# Side-chain requirements of a minibinder against a Roadblock/LAMTOR2 domain

The target, a Roadblock/LAMTOR2 domain-containing protein from Mycosphaerellales, is represented by the sequence: MLNSKALTDLLSHNRDDRLCKKWYLMTPNGTLLAYSQPTDISDIRKQAAVAAITWQEHEHQQQSGFNGEIREDAEQSPLHVLIVESQTSNIIMRKIQNHLLLVLEGGVPPRRSGFERRITAESADGTNQRPSHEDEAVSIRSDHTGSSKVATNVLKLQRTKLDQLAEAIMADFQQTGFKMPEESSTIVF

The starting design is a 65-residue minibinder: DEEEFVRFLGSFGMLSESELRRLYRVFGDSAPEILRLARRAAKNPENRRRSIAVLANFAWQELNQ

Modelled complex:
């Protein structure tokens, strides 16, 4: 059984007002199970709806041959992490279980007017190892590039914190035996 | 724009006009992004269905508190 109080406390302990502003656990259909406090629940619900639609679009696009049929259990996507960089925030979504996502709303350094949204999708195959090694590549290059180096480092730190928190949550779920039920797809109708 | 939001998402048949107008107000500044995402999802029937499920779930949570 999900321990909502313990999850809320864990998420809240890991938030701050600048880097990791909001944490939440949600289903791919946008149902919130836990979220960090303090926060405006209305804002998190709206963000969760946006995040869920974005996640499902990218999850579905990775499945060739899918043609109008609904396949709830058989639709385990290789999509593991989805990163959305926007004008005012970074949103990072990571799969914890087949029907459960950990989501971080992260702060960003100032972005130029008209910053175009960037979406990066990572599959389950080997992607967990690549992000932890990118710090070495940055130290090799002394100057760069069209992207702000500060913004890149912020995103790396946010990803590291998300991965650490995700591992803690997964370890707790493994210890307690919790699994998110599939009934989220039956709520569709 | 509210009328476009209501007309487009109403064409999916899952939410009433009054529910959609209320959702438009609840989403506020996020409503244009929701409409854009829904339009993009509608290009694929399965993504359309999944996006509507998310919006219906959100509506249930927000409007029936």
């Amino acid at each position: 059984m999900l321990n909502s109080k313990a999850l809320t406390d864990l998420l809240s302990h890991n938030r701050d007002d600048r880097l990791c502003k909001k944490w939440y656990l949600m289903t791919p259909n946008g149902t919130l199970l836990a979220y960090s406090q303090p926060t405006d629940i209305s804002d998190i619900r709206k963000q969760a709806a946006v995040a869920a639609i974005t996640w499902q679009e990218h999850e579905h696009q990775q499945q060739s041959g899918f043609n109008g049929e609904i396949r709830e259990d058989a639709e385990q996507s290789p999509l593991h992490v989805l990163i959305v960089e926007s004008q005012t925030s970074n949103i990072i979504m990571r799969k914890i279980q087949n029907h459960l996502l950990l989501v971080l709303e992260g702060g960003v350094p100032p972005r130029r007017s008209g910053f175009e949204r960037r979406i990066t999708a990572e599959s389950a195959d080997g992607t967990n190892q690549r992000p932890s090694h990118e710090d070495e590549a940055v130290s090799i290059r002394s100057d760069h590039t069209g992207s702000s180096k500060v913004a890149t480092n912020v995103l790396k730190l946010q990803r590291t914190k998300l991965d650490q928190l995700a591992e803690a949550i997964m370890a707790d779920f493994q210890q307690t035996g919790f699994k998110m039920p599939e009934e989220s797809s039956t709520i569709v109708f | 724009d509210e009328e476009e939001f209501v007309r487009f998402l109403g064409s999916f048949g899952m939410l009433s006009e009054s529910e959609l107008r209320r959702l438009y107000r609840v989403f506020g500044d996020s409503a244009p992004e929701i409409l854009r995402l829904a339009r993009r999802a509608a290009k694929n029937p399965e993504n359309r269905r999944r996006s509507i499920a998310v919006l219906a779930n959100f509506a249930w949570q927000e409007l029936n508190q």

The site centres on a helical stretch of the target from Ser42 to His60. Its nonpolar middle (Ala49, Val50, Ala52, Ile53) lies between basic Arg45 and Lys46 at one end and polar Gln56, Glu57, Glu59 and His60 at the other. Target loops add Pro28 to Leu32, Arg117 and the C-terminal tail. The binder faces this surface mainly with helices 3 and 4.

All structures and binding changes described here are computational predictions, not observations. Each candidate is compared with the parent sequence, the best design up to that point, and mutations always refer to the binder.

## 1. p.Arg40Glu and p.Arg50Pro

Binder Arg40, in helix 3, forms a salt bridge with target Glu57, while Arg50, in helix 4, rests against target Gln56 and pairs with Glu59. Replacing both is predicted to be damaging, and no reliable complex emerges. Glutamate may repel Glu57 and proline may distort the helix, but their effects cannot be separated.

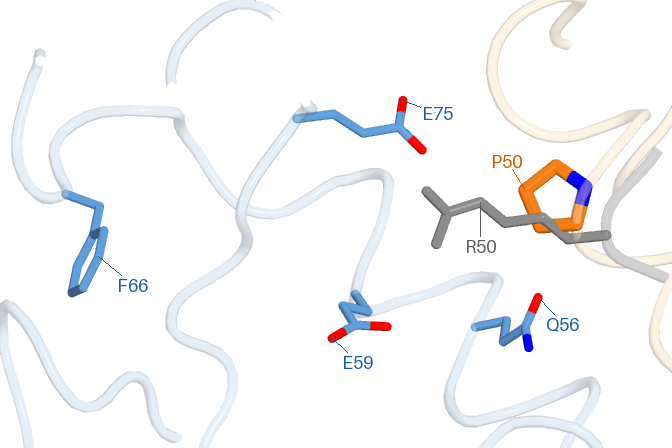
The p.Arg50Pro site with target Gln56 and Glu59; in close-ups, the old side chain is gray, the new one orange and target residues blue. Each close-up shows one of several predicted models, with close polar atoms joined by dashes; the text goes by what most predictions agree on, which may be fewer bonds.

## 2. p.Leu55Lys and p.Gln61Met

In binder helix 4, Leu55 lies against target Ile53, and Gln61 grazes target Gly30, Thr31, Leu32 and Arg45. By the model, this candidate is less likely to bind. Its placement is uncertain. A charge beside nonpolar Ile53 is a plausible cost, although the methionine could also contribute.

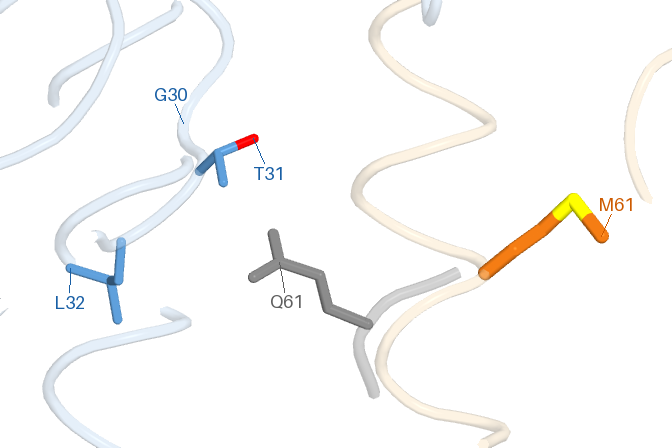
The p.Gln61Met mutation, laid onto the parent's pose, with target Gly30, Thr31 and Leu32.

## 3. p.Asn47Leu

Asn47, early in binder helix 4, contacts target His60. Leucine here is predicted to be advantageous. It keeps that contact and adds target Glu57, probably because a nonpolar side chain fits against both the histidine ring and the glutamate's methylene groups. The mutation enters the parent sequence.

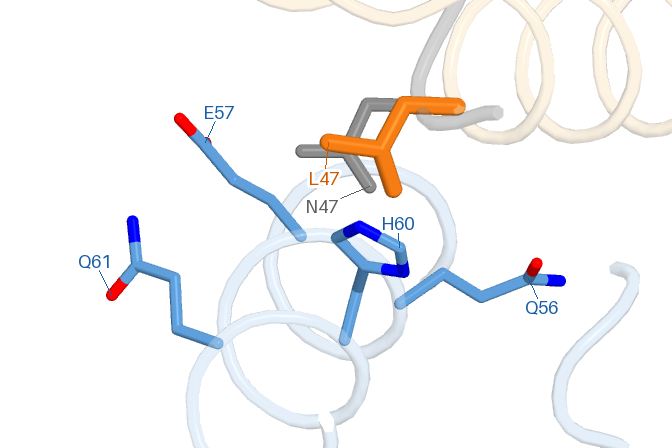
The p.Asn47Leu site with target Gln56, Glu57 and His60.

## 4. p.Leu47Tyr

Tyrosine replaces binder Leu47, which sits against target Glu57 and His60. The model makes this candidate far less likely to bind and gives it no dependable pose. The larger, rigid ring may not fit where leucine does.

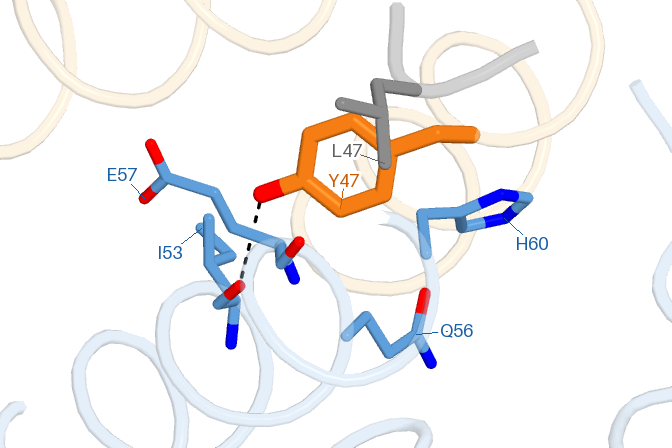
The p.Leu47Tyr site with target Ile53, Gln56, Glu57 and His60.

## 5. p.Leu47His and p.Val54Leu

Binder Leu47 contacts target Glu57 and His60, while Val54, two turns along the helix, nestles among target Asn29, Ala49, Ala52 and Ile53. Together the mutations are predicted to be severely damaging, leaving the new contacts undefined. Leucine may overfill the valine's niche, or histidine may pack poorly at position 47; neither is tested alone.

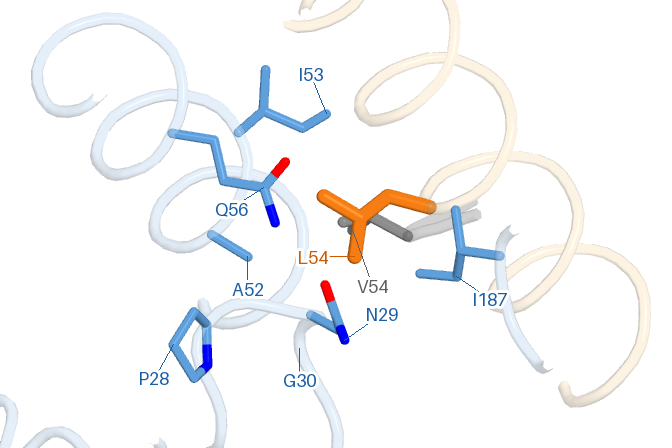
The p.Val54Leu site with target Asn29, Ala52 and Ile53.

## 6. p.Arg40Lys

In the current parent sequence, binder Arg40 lies along target Glu57 and forms salt bridges with both Glu57 and Glu134. Lysine is predicted to be damaging. It preserves the Glu57 interactions but misses Glu134. Elsewhere, binder Glu33 and Leu37 leave target Val50, while binder Met14 meets target Phe189. Charge alone seems insufficient, perhaps because arginine's broad guanidinium group can engage more partners.

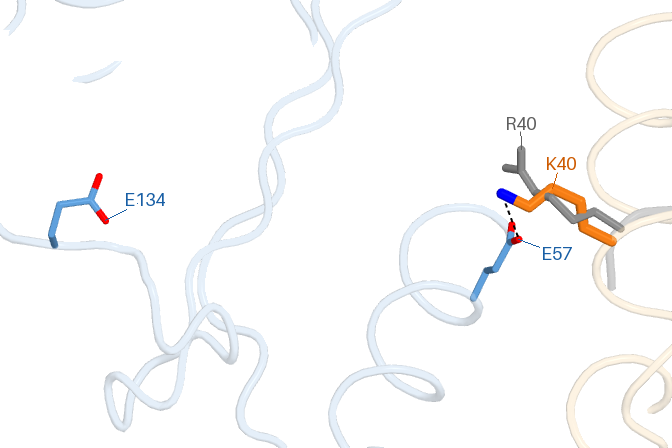
The p.Arg40Lys site with target Glu57 and Glu134.

## 7. p.Arg40His

Histidine takes the place of the same arginine, the partner of target Glu57 and Glu134. The candidate is less likely to bind, by the model. Binder His40 touches Glu57 and hydrogen-bonds to it, but forms neither salt bridge. A shorter, mostly neutral side chain probably complements these acids less well.

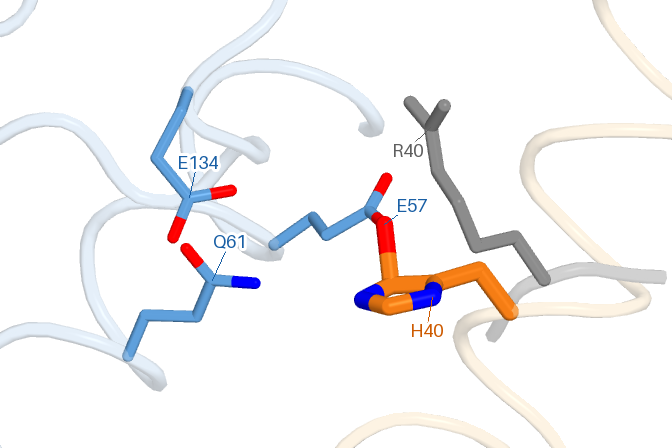
The p.Arg40His site with target Glu57, Gln61 and Glu134.

## 8. p.Asn57Leu and p.Gln65Glu

Asn57, in binder helix 4, hydrogen-bonds to the target's Asn29 backbone and Thr31, and contacts Ile187. The binder's terminal Gln65 touches and hydrogen-bonds to target Arg45. This pair of mutations is predicted to be highly damaging, with no trustworthy binding geometry. Leucine cannot supply asparagine's side-chain hydrogen bonds, which is a likely cause, though the glutamate's share is unknown.

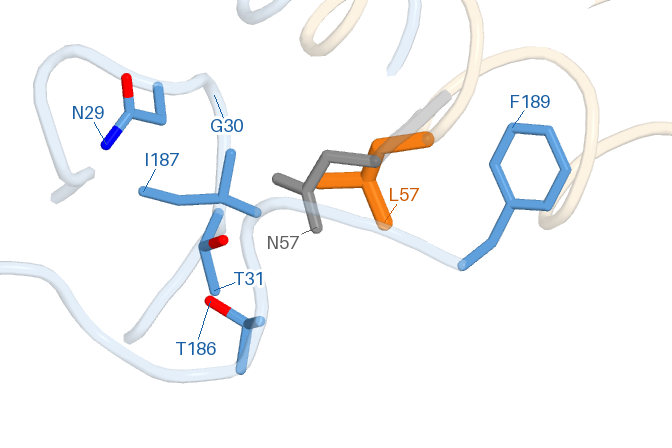
The p.Asn57Leu site with target Asn29, Thr31 and Ile187.

## 9. p.Arg40Gln

Binder Arg40, bridging target Glu57 and Glu134, becomes glutamine. Binding is less likely, by the model. Glutamine only brushes Glu57; binder Val26 also loses its backbone hydrogen bond to target Lys46, and binder Glu33 its contact with target Val50. Taken together, the replacements suggest that position 40 needs both reach and positive charge.

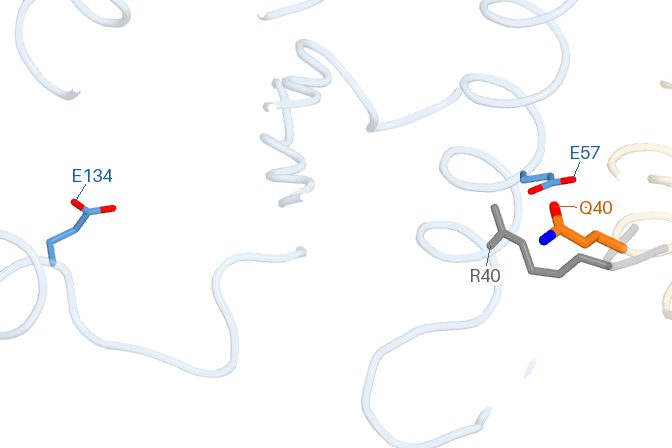
The p.Arg40Gln site with target Glu57 and Glu134.

## 10. p.Arg50Ser

In this parent sequence, binder Arg50 leans on target Gln56 without a salt bridge to Glu59. Serine is predicted to be strongly damaging, and the binder cannot be placed reliably. It is probably too short to preserve the packing, and it also favors helices less than arginine does.

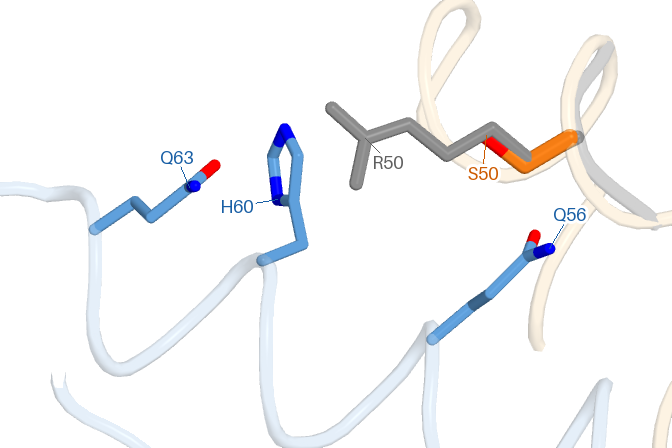
The p.Arg50Ser site with target Gln56, His60 and Gln63.

## 11. p.Ala59Gly

Ala59, in binder helix 4, touches the target's terminal Phe189. With glycine, the candidate is far more likely to bind, by the model. Gly59 has no persistent target contact, so the contacts do not explain the gain. Glycine usually destabilizes helices, but removing the methyl group might give the target's tail room to settle. The mutation joins p.Asn47Leu in the parent sequence.

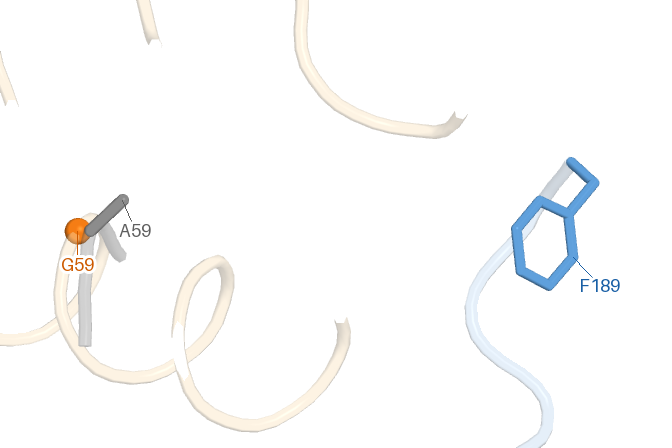
The p.Ala59Gly site with target Phe189.

## 12. p.Trp60Arg

Trp60, in binder helix 4, makes no consistent contact with the target. Arginine is predicted to be tolerated, leaving the likelihood of binding essentially unchanged. It reaches target Ile187, while binder Gln65 stops packing against target Arg45, and these changes may offset each other. The parent sequence keeps tryptophan.

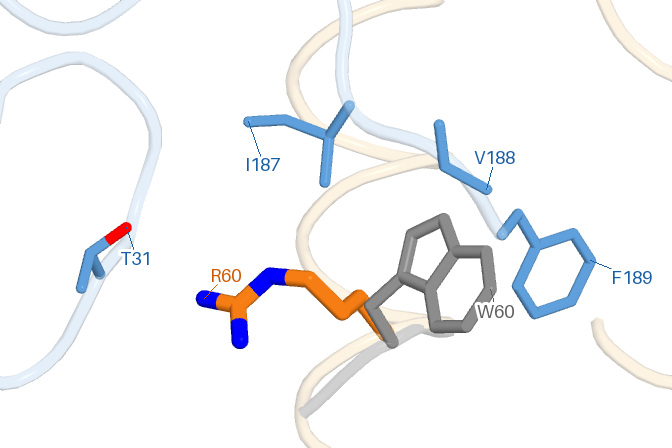
The p.Trp60Arg site with target Thr31, Ile187 and Phe189.

## 13. p.Glu33Ile

Glu33, in binder helix 3, rests on target Val50 and forms a salt bridge with target Arg117. By the model, isoleucine makes binding much less likely. It loses the salt bridge and scarcely reaches Val50. Binder Leu37 also leaves Val50, and binder Gln65 loses its hydrogen bond to target Arg45. The acid may matter partly because it offsets repulsion between binder Arg36 and target Arg117.

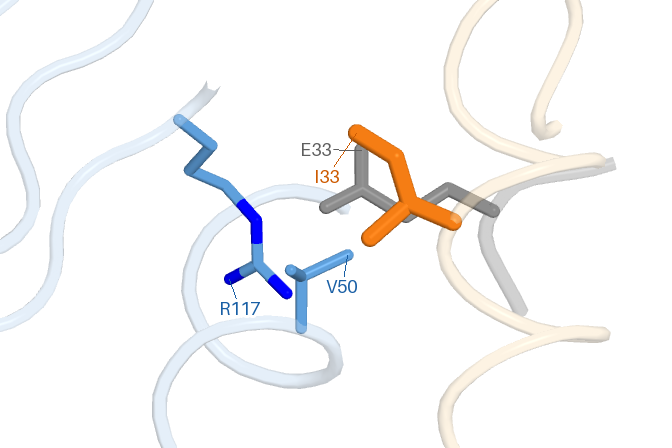
The p.Glu33Ile site with target Val50 and Arg117.

## 14. p.Leu47Asn

Binder Leu47, now contacting target Gln56, Glu57 and His60, reverts to asparagine. The reversion is predicted to be severely damaging and yields no credible pose. Leucine's packing, and perhaps its preference for helices, thus appears to remain important with binder Gly59 present.

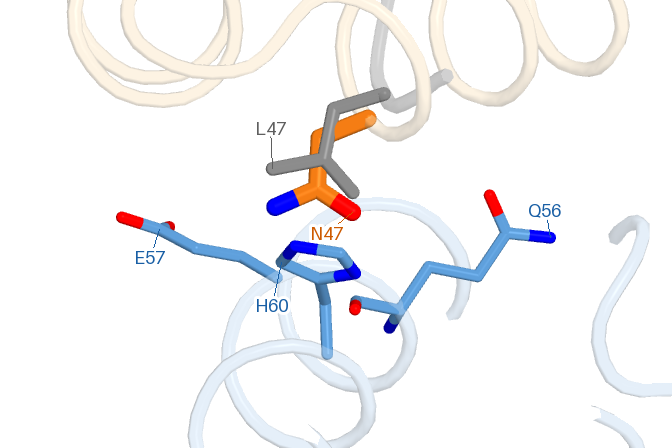
The p.Leu47Asn site with target Gln56, Glu57 and His60.

## 15. p.Arg50Thr

Threonine replaces binder Arg50, which here contacts target Gln56 and pairs with Glu59. The candidate is far less likely to bind, by the model, and its interface is unresolved. As with serine, short reach and a weaker helical preference are plausible reasons.

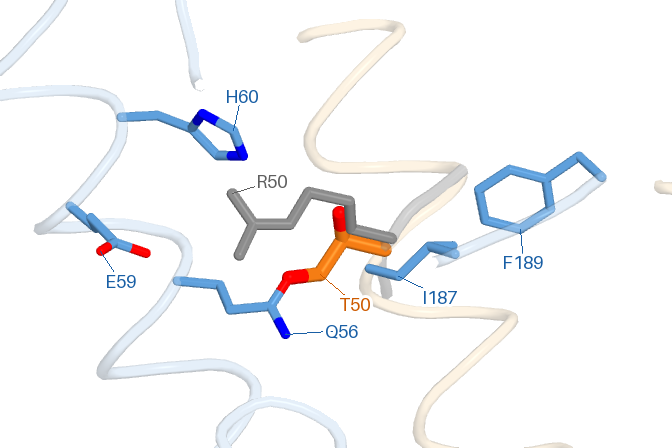
The p.Arg50Thr site with target Gln56, Glu59 and His60.

## 16. p.Val26Ala and p.Phe27Leu

In binder helix 2, the Val26 backbone hydrogen-bonds to target Lys46, and Phe27 lies against target Lys46 and Ala49. The combination is predicted to be advantageous. Both new residues merely skim Lys46, but binder Ser30, Ile34 and Ile52 gain contacts with target Lys46, Ala49 and Ile187, respectively. Binder Gln65 loses its hydrogen bond to target Arg45. Smaller side chains may let the neighboring helices seat more closely, though neither mutation can be credited alone. Both enter the parent sequence.

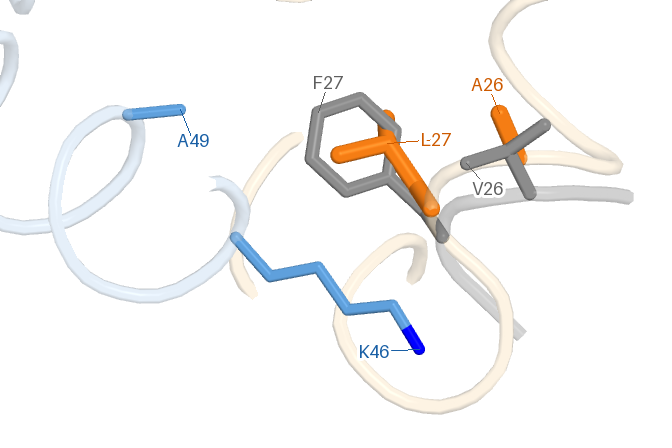
The p.Val26Ala and p.Phe27Leu sites with target Lys46 and Ala49.

## 17. p.Gln65Tyr

Binder Gln65 now makes only glancing contact with target Arg45. Tyrosine is predicted to be damaging. It finds no stable partner, and binder Arg49 loses a hydrogen bond to target Ser185. The local contacts offer little explanation, and glutamine is retained.

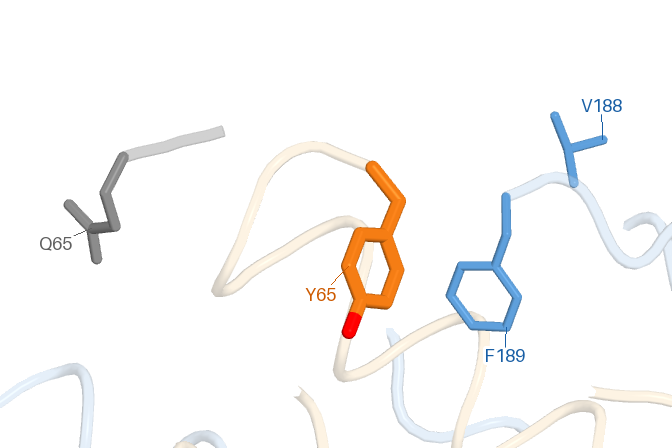
The p.Gln65Tyr site, with the parent binder laid onto the new pose, showing target Val188 and Phe189.

## The preferred design and its interface

Candidate 16 ranks best, carrying p.Val26Ala, p.Phe27Leu, p.Asn47Leu and p.Ala59Gly. By the model, it is far more likely to bind than the starting design, and its interface is predicted with confidence.

Its sequence is: DEEEFVRFLGSFGMLSESELRRLYRALGDSAPEILRLARRAAKNPELRRRSIAVLANFGWQELNQ

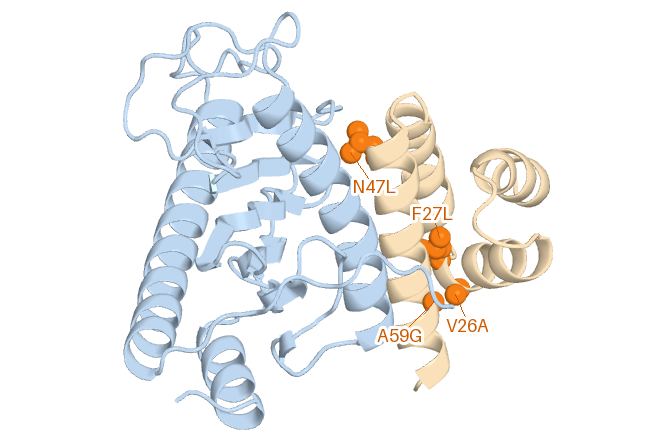
The final complex, with the target pale blue, the binder pale orange and side chains that differ from the start as orange spheres.

The predictions favor a nonpolar centre, in which binder Ile34, Leu37, Val54 and Phe58 cover target Ala49, Val50, Ala52 and Ile53. Complementary charges surround it: binder Glu33, Arg40, Arg50 and Glu62 pair with target Arg117, Glu57, Glu59 and Arg45, respectively. The amides of binder Asn57 and Gln61 hydrogen-bond to the target loop from Asn29 to Leu32, while binder Met14, Leu15, Leu23, Ile52 and Leu63 receive Ile187 and Phe189 of the target's tail. Several of these positions are never varied alone, or at all, so their roles rest mainly on modelled contacts.

Single mutations give the clearest predicted preferences in the binder: glutamate at 33, arginine at 40 and 50, leucine at 47 and glycine at 59. Alanine at 26 and leucine at 27 are favored as a pair, and position 60 accepts either tryptophan or arginine. The predictions argue against shortening the arginines at 40 and 50, exchanging the acid at 33 for isoleucine, or placing asparagine or tyrosine at 47 or tyrosine at 65. More tentatively, since the evidence comes from paired mutations, they disfavor extra bulk at 54, a positive charge at 55 and loss of the hydrogen-bonding amide at 57.